# Swapping residues in a minibinder against UPF0102 protein FYJ63_08430

The target is UPF0102 protein FYJ63_08430 from Mobiluncus.

Target sequence: MKTKVQPGRAAGRKPAGENRPSQGHYRDQLKIQRRAQKRFSRGNSSPRKNPHNRELGLAGEDMAVWFLEASGYEIVDRNWRCRIGEVDIVALTPEMQLAFVEVKTRSSHRHGTPGEAITYPKLSRMRRVMGAWFSAHEAPPHRGVRLDLVSVDWDGQGTPTISHRKGLK

Starting binder: MKKIIETKETKSGGIRITIKTSKNDTEYIFFKKKGSDNLMLIEKDKDDDDRTYKSSLATLEDLEKVLQ

The two are predicted to dock like this:
Amino acid sequence: MKTKVQPGRAAGRKPAGENRPSQGHYRDQLKIQRRAQKRFSRGNSSPRKNPHNRELGLAGEDMAVWFLEASGYEIVDRNWRCRIGEVDIVALTPEMQLAFVEVKTRSSHRHGTPGEAITYPKLSRMRRVMGAWFSAHEAPPHRGVRLDLVSVDWDGQGTPTISHRKGLK
Amino acid sequence: MKKIIETKETKSGGIRITIKTSKNDTEYIFFKKKGSDNLMLIEKDKDDDDRTYKSSLATLEDLEKVLQ
Repeated sequence: MKTKVQPGRAAGRKPAGENRPSQGHYRDQLKIQRRAQKRFSRGNSSPRKNPHNRELGLAGEDMAVWFLEASGYEIVDRNWRCRIGEVDIVALTPEMQLAFVEVKTRSSHRHGTPGEAITYPKLSRMRRVMGAWFSAHEAPPHRGVRLDLVSVDWDGQGTPTISHRKGLK
Repeated sequence: MKKIIETKETKSGGIRITIKTSKNDTEYIFFKKKGSDNLMLIEKDKDDDDRTYKSSLATLEDLEKVLQ
């Protein structure tokens, strides 16, 4: 029985935080991560009818999340949908902006696309989805909102290239 | 050549390691997600406008090499 919450963290003796899950766990997890794409392709628990398309899309979004977290963002929500559309990632920036992020994954060697910029109708829809999101959720403390685009240039192999456009207009 | 190393736990429980050279021409950011062995490496030029980054999956060995 522990009536006083021994901030077991403060169990004083610093035994907390001893790295019991040491190098063995790291290497096992690394193997799992490097094989995650293969599990998405097939043979995992769920039956998958179009594993290539889903695997590529999921991998791209996972890379975007990883990139945003590495950039100091806190992920608030993912893959939220409503009748108006969807938002791929909602994240709180280090500057306390709540960013609504569209993720595009590119796997072809297309020529530079002058129209890669988000069109005005698409921006308008993103803003409407943002409004719907606020109606459905309690947002964390924030000082403003922002619409962003993260582009992941990756064909499921090799090293991805990521670009991040902050504050779409 | 001096290296400035900053380590920070993010709100998500990940570990972010930023390595800057004395000239600050390139900043290396290694990020380990909580519960994962994988690292993301971001190479950021100080003159970048935050639009495009080189990123890659990295290993602990890669981090050790940059820290040397």

All structures and binding outcomes here are computational predictions, and none has been measured.

## Step 1: F31Y+L57I

In the F31Y+L57I variant, predicted recognition of the target improves over the starting binder, which has no reliable docking position. Binder Y31 lies against target W66, E69 and A70 and hydrogen-bonds to W66 through its backbone, while binder I57 also meets W66. Covering that large hydrophobic ring plausibly anchors the complex. This becomes the parent sequence.

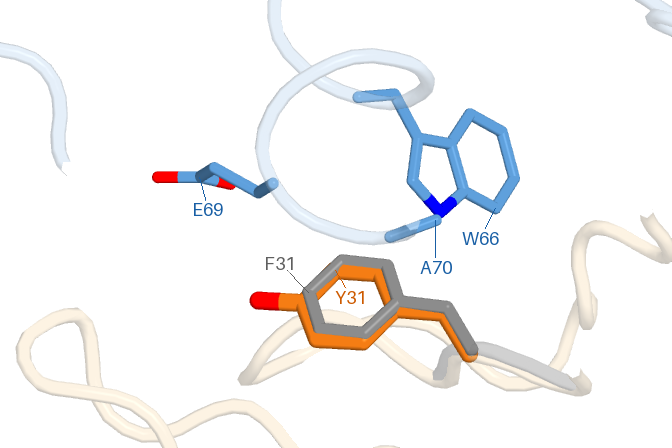
F31Y beside target W66, E69 and A70, with the old side chain gray, the new one orange and target residues blue. These views use one predicted model apiece and draw its polar contacts as dashes; the text counts only contacts that most of the models share.

## Step 2: R16A+L39P+R51K+K65R

R16A+L39P+R51K+K65R is expected to weaken binding sharply, and is dropped. No convincing complex forms. Alanine shortens the side chain that met target A70, and proline may disrupt the binder strand at 39, but neither can be singled out.

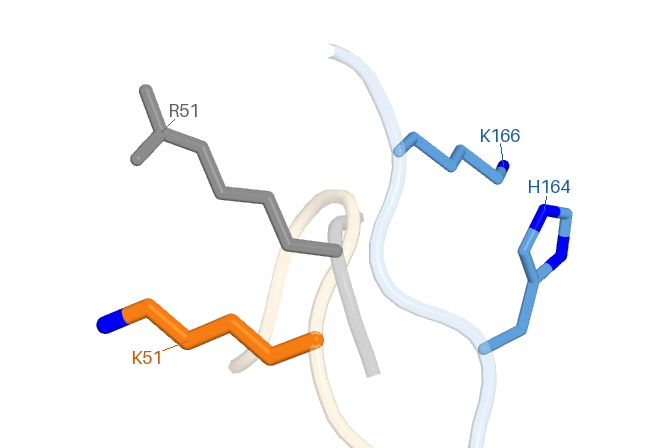
R51K near target H164 and K166.

## Step 3: S55A+A58G

Under S55A+A58G, predicted affinity holds about steady, so the parent sequence stays. Binder position 55 trades target F67 for I162, while 58 remains out of contact. The shifted binder also loses hydrogen bonds to target E69 and W66, perhaps cancelling any gain.

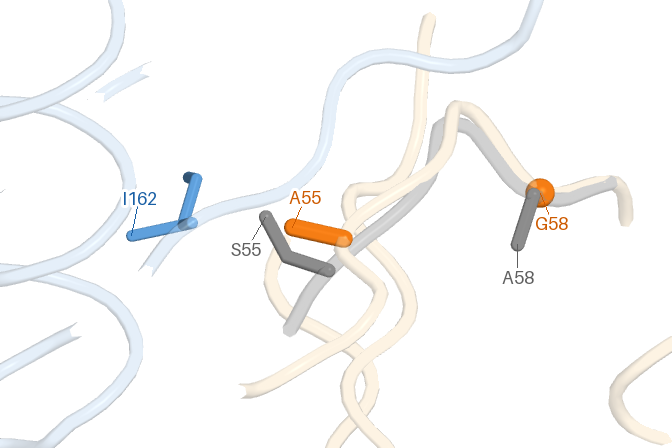
S55A+A58G with target I162.

## Step 4: L39F+K54L+S55G+S56T

With L39F+K54L+S55G+S56T, modelled recognition is far better, and all four swaps carry forward. The binder docks differently. Its position 54 leaves target K4 and P15 for S163, G55 pairs backbone to backbone with target I162, and T56 hydrogen-bonds to the backbone of target P160. Binder F39, like the leucine, only grazes target W66. Pairing with the target's strand is the likely benefit.

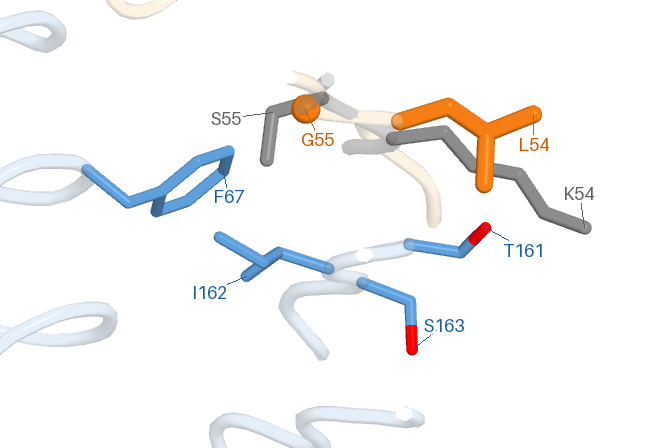
K54L+S55G with target F67, T161, I162 and S163.

## Step 5: I17Y+Y31W+I42M+R51V

I17Y+Y31W+I42M+R51V is expected to weaken binding greatly, and is discarded. Docking becomes unreliable. Binder Y31 and I42 both sat against the target helix around A70, so larger or longer replacements may fit poorly, though the other two swaps could contribute.

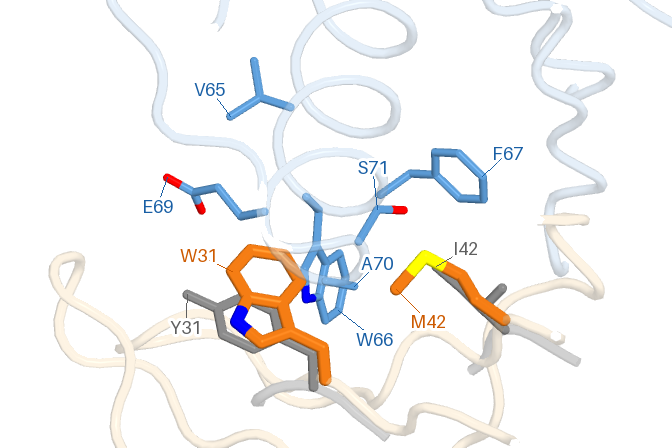
Y31W+I42M against target W66, F67, A70 and S71.

## Step 6: R16N+D37Y+I57A+E64R

Under R16N+D37Y+I57A+E64R, computed affinity drops steeply, leaving no credible complex and the parent sequence unchanged. Binder R16 had hydrogen-bonded to the backbone of target E69 and A70, and I57 had covered target W66 and P160. Shorter side chains probably cannot reach those partners.

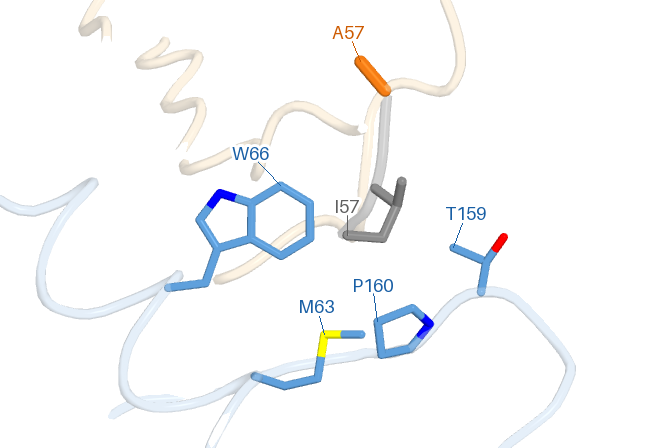
I57A near target M63, W66 and P160.

## Step 7: G55F

In the G55F variant, predicted recognition is poorer, so glycine stays. The ring touches target M63, P160 and I162, but the strand pairing slips: binder Y53 now bonds to target I162 in place of position 55. Binder R16 also loses its hydrogen bonds. The bulk seems to cost more than the added packing repays.

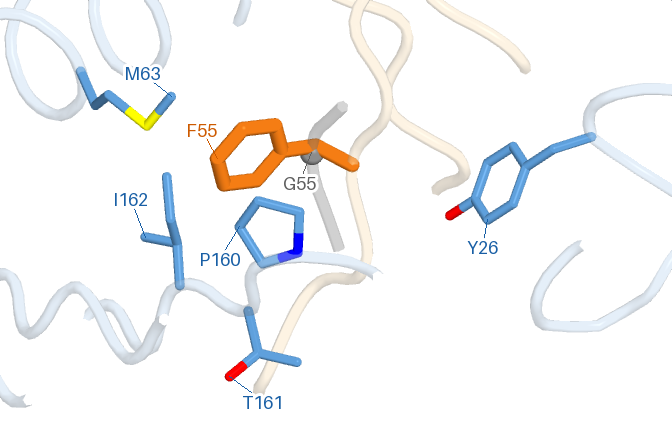
G55F among target M63, P160 and I162.

## Step 8: I17M+D50N+L60M+E64N

I17M+D50N+L60M+E64N is expected to leave binding much as it is, and is not kept. Of these binder positions, only D50 even brushed the target, at K166. A new salt bridge from binder D48 to target R165 brings no clear gain.

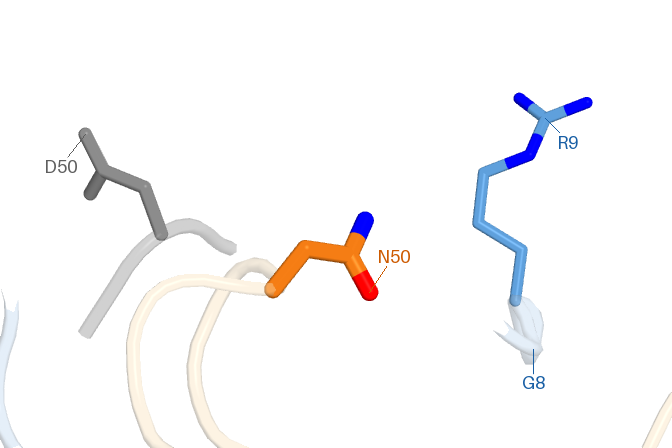
D50N with target G8 and R9.

## Step 9: K11S+G13P+R16E+L67F

Under K11S+G13P+R16E+L67F, predicted affinity falls heavily, and the set is rejected. The binder finds no dependable position. Serine cannot keep binder K11's salt bridge to target E74, and glutamate at 16 would face backbone carbonyls that suit a hydrogen-bond donor. Proline may also distort the binder's strand.

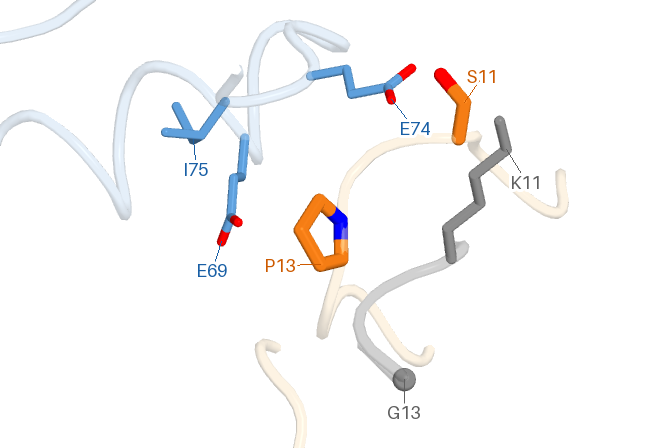
K11S+G13P near target E69, E74 and I75.

## Step 10: Y53D

In the Y53D variant, modelled recognition improves, giving a new parent sequence. Tyrosine merely leaned on target K166. Aspartate forms a salt bridge with it and makes a backbone hydrogen bond to target H164, extending the strand pairing. Together these apparently outweigh the lost salt bridge between binder K11 and target E74.

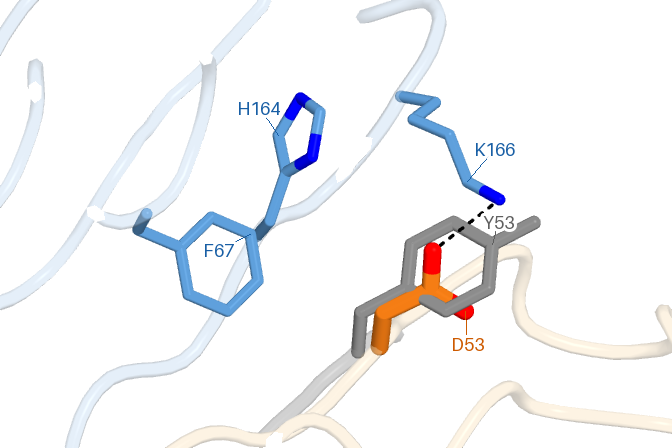
Y53D with target F67, H164 and K166.

## Step 11: Y28F+Y31F

Y28F+Y31F is expected to leave binding about the same, and both tyrosines stay. Binder position 28 loses its hydrogen bond to target R39, while binder N38 gains one to target E55. F31 keeps all of Y31's contacts, so that hydroxyl looks dispensable, hinting that L57I mattered more in step 1.

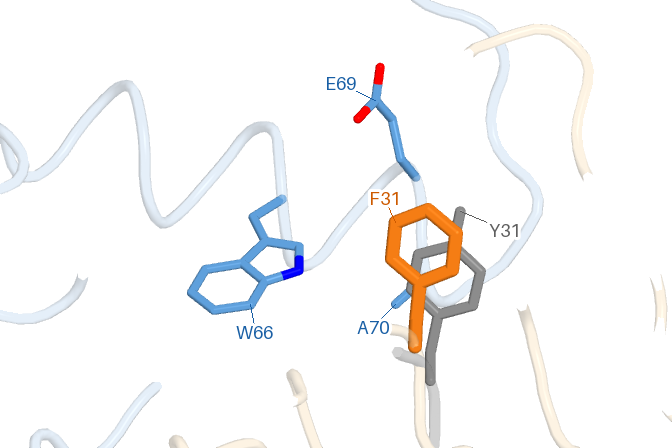
Y31F against target W66, E69 and A70.

## Step 12: I57N

Under I57N, computed affinity goes down sharply, so isoleucine stays. It nestled among target M63, W66 and P160, whereas asparagine holds no lasting contact and the binder docks differently. A polar amide probably suits this greasy patch badly.

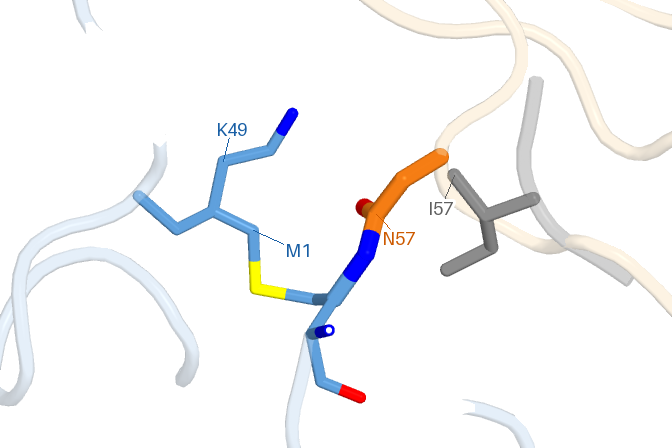
I57N with target M1 and K49.

## Step 13: Y31I

In the Y31I variant, predicted recognition is poorer, and the swap is dropped. Isoleucine keeps only target A70, losing W66 and E69, and binder R16 loses its bond to the target E69 backbone. Since phenylalanine is tolerated, the flat ring seems to matter beyond simple hydrophobicity.

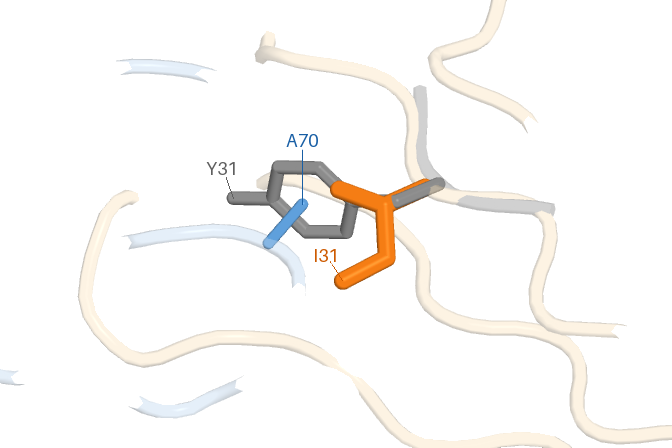
Y31I beside target A70.

## Step 14: I42V+D47S+D49P+R51A

I42V+D47S+D49P+R51A is expected to improve binding, and all four swaps join the parent sequence. Binder V42 keeps target F67 but gives up A70 and S71, and A51 loses arginine's hydrogen bonds to target K166 and G167. S47 stays clear of the target, and P49 just reaches target K166. The gain may be indirect: binder D37 now forms a salt bridge with target R54, and binder T52 settles against target S163 and H164.

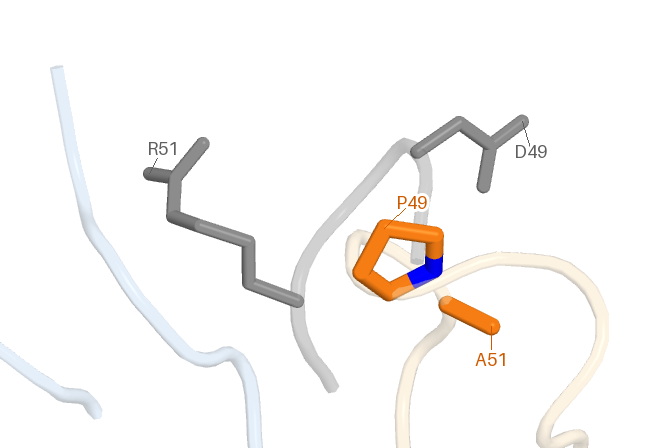
R51A+D49P, with no target residue close enough to draw.

## Step 15: L41F

Under L41F, predicted affinity is essentially unchanged, and leucine stays. Both residues meet target F40. The ring adds target R39, but binder T52 slips off target H164, possibly an even trade.

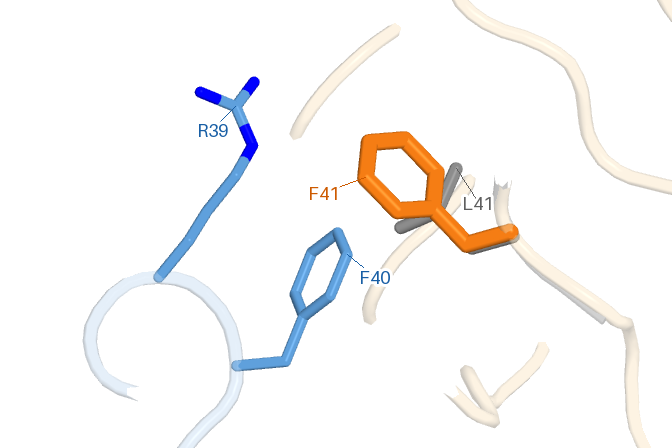
L41F against target R39 and F40.

## Step 16: N38S

In the N38S variant, modelled recognition roughly equals that of the parent sequence, which stays. The backbone hydrogen bond to target E55 gives way to glancing contacts, and binder S36 leaves target W66. Neither interaction looks essential.

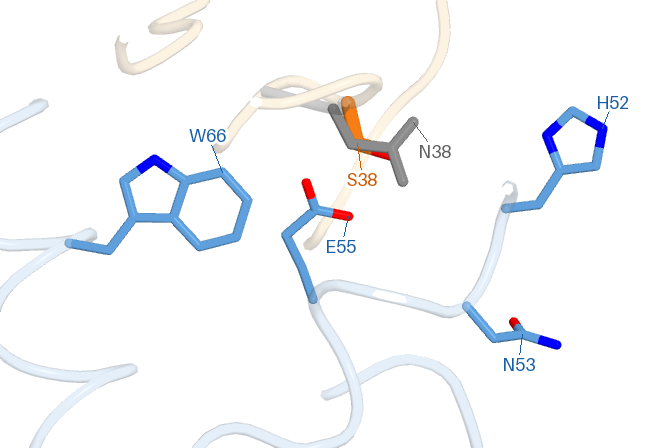
N38S near target H52, E55 and W66.

## Step 17: Y28H+S36G+N38S+L54F

Y28H+S36G+N38S+L54F is expected to make little difference to binding, and is not adopted. Binder position 28 loses target R39, 36 loses W66, and 38 loses E55. Binder F54 keeps target S163 but not I32 or A36. The contacts do not explain why so many losses cost so little.

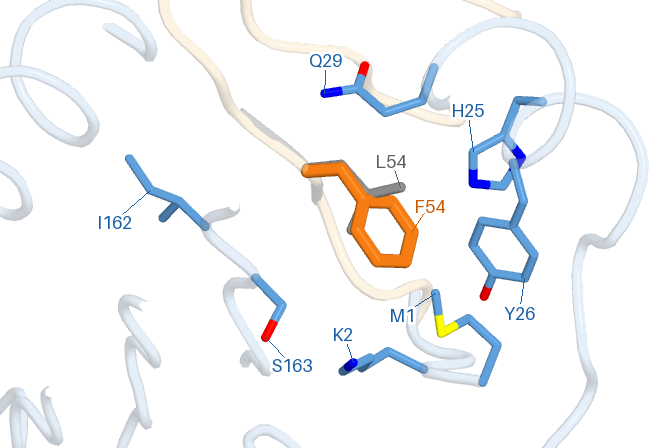
L54F with target Y26, Q29, I162 and S163.

## Step 18: F39L+D62E

Under F39L+D62E, computed affinity holds about steady, and the parent sequence stands. Either residue at binder position 39 only skims target W66, suggesting L39F added little in step 4. The longer binder E62 reaches target R35 for a salt bridge and binder K11 regains target E74, but the bridge from binder D37 to target R54 goes.

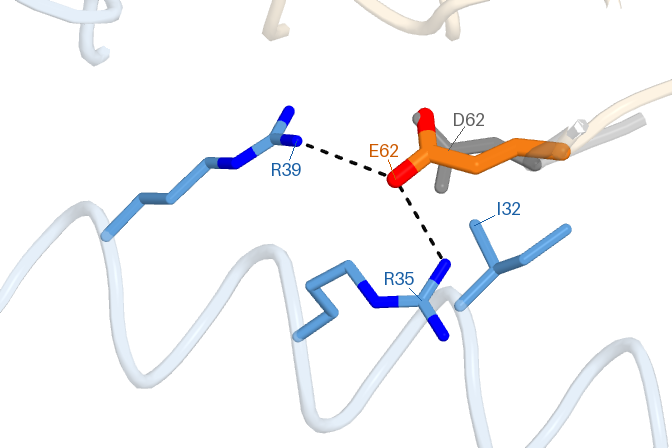
D62E near target I32, R35 and R39.

## Step 19: D37T+F39N+G55N+D62I

In the D37T+F39N+G55N+D62I variant, predicted recognition is far poorer, with no trustworthy docking, so it is set aside. Threonine removes the charge that paired with target R54, and asparagine may crowd the strand pairing at target I162. The swaps' separate effects are unknown.

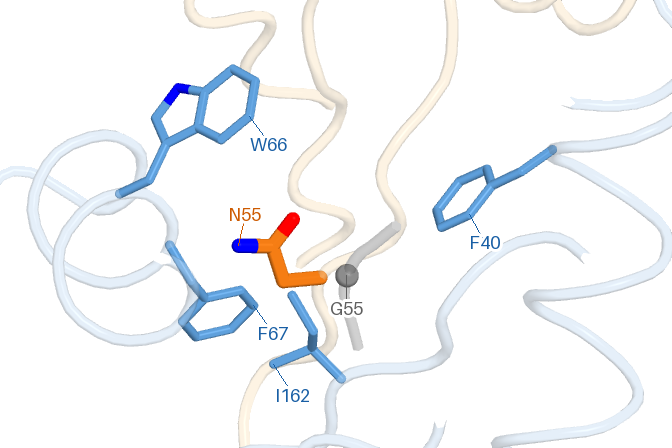
G55N among target F40, W66, F67 and I162.

## What this target wants from a binder

The best design is the parent sequence from step 14, predicted to bind far better than the starting binder through a confidently modelled interface.

Final binder: MKKIIETKETKSGGIRITIKTSKNDTEYIFYKKKGSDNFMLVEKDKSDPDATDLGTIATLEDLEKVLQ

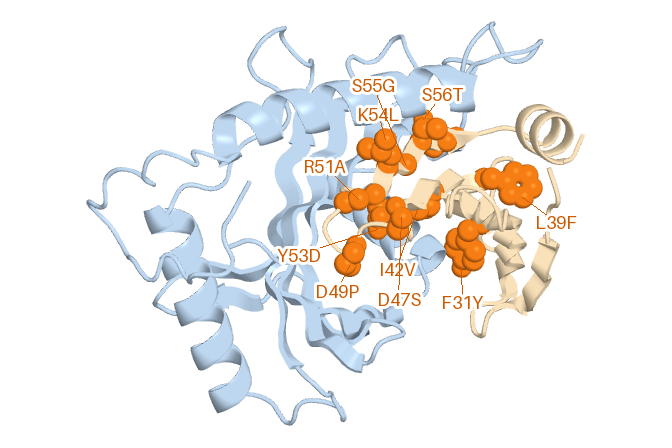
The final complex, with the target pale blue, the binder pale orange and side chains changed from the start shown as orange spheres.

The predictions favor covering the target helix around W66, F67 and A70. That takes a tyrosine or phenylalanine ring at binder position 31 and a hydrophobic side chain such as isoleucine at 57, supported by binder M40 and V42. Binder R16 donates hydrogen bonds to the helix backbone at target E69 and A70. Every variant replacing it fares far worse, though always alongside other swaps.

They also favor a binder strand paired with the target's P160 to H164 stretch. The best arrangement has aspartate at binder position 53 facing target K166, leucine at 54, glycine at 55 and threonine at 56. Peripheral contacts from binder positions 28, 36, 38 and 41 look negotiable, as does the salt bridge from binder D37.

The clearest things to avoid, by these predictions, are a polar residue at binder position 57, losing the ring at 31, and bulk at 55. Proline within a binder strand is also suspect, although it is never tested alone.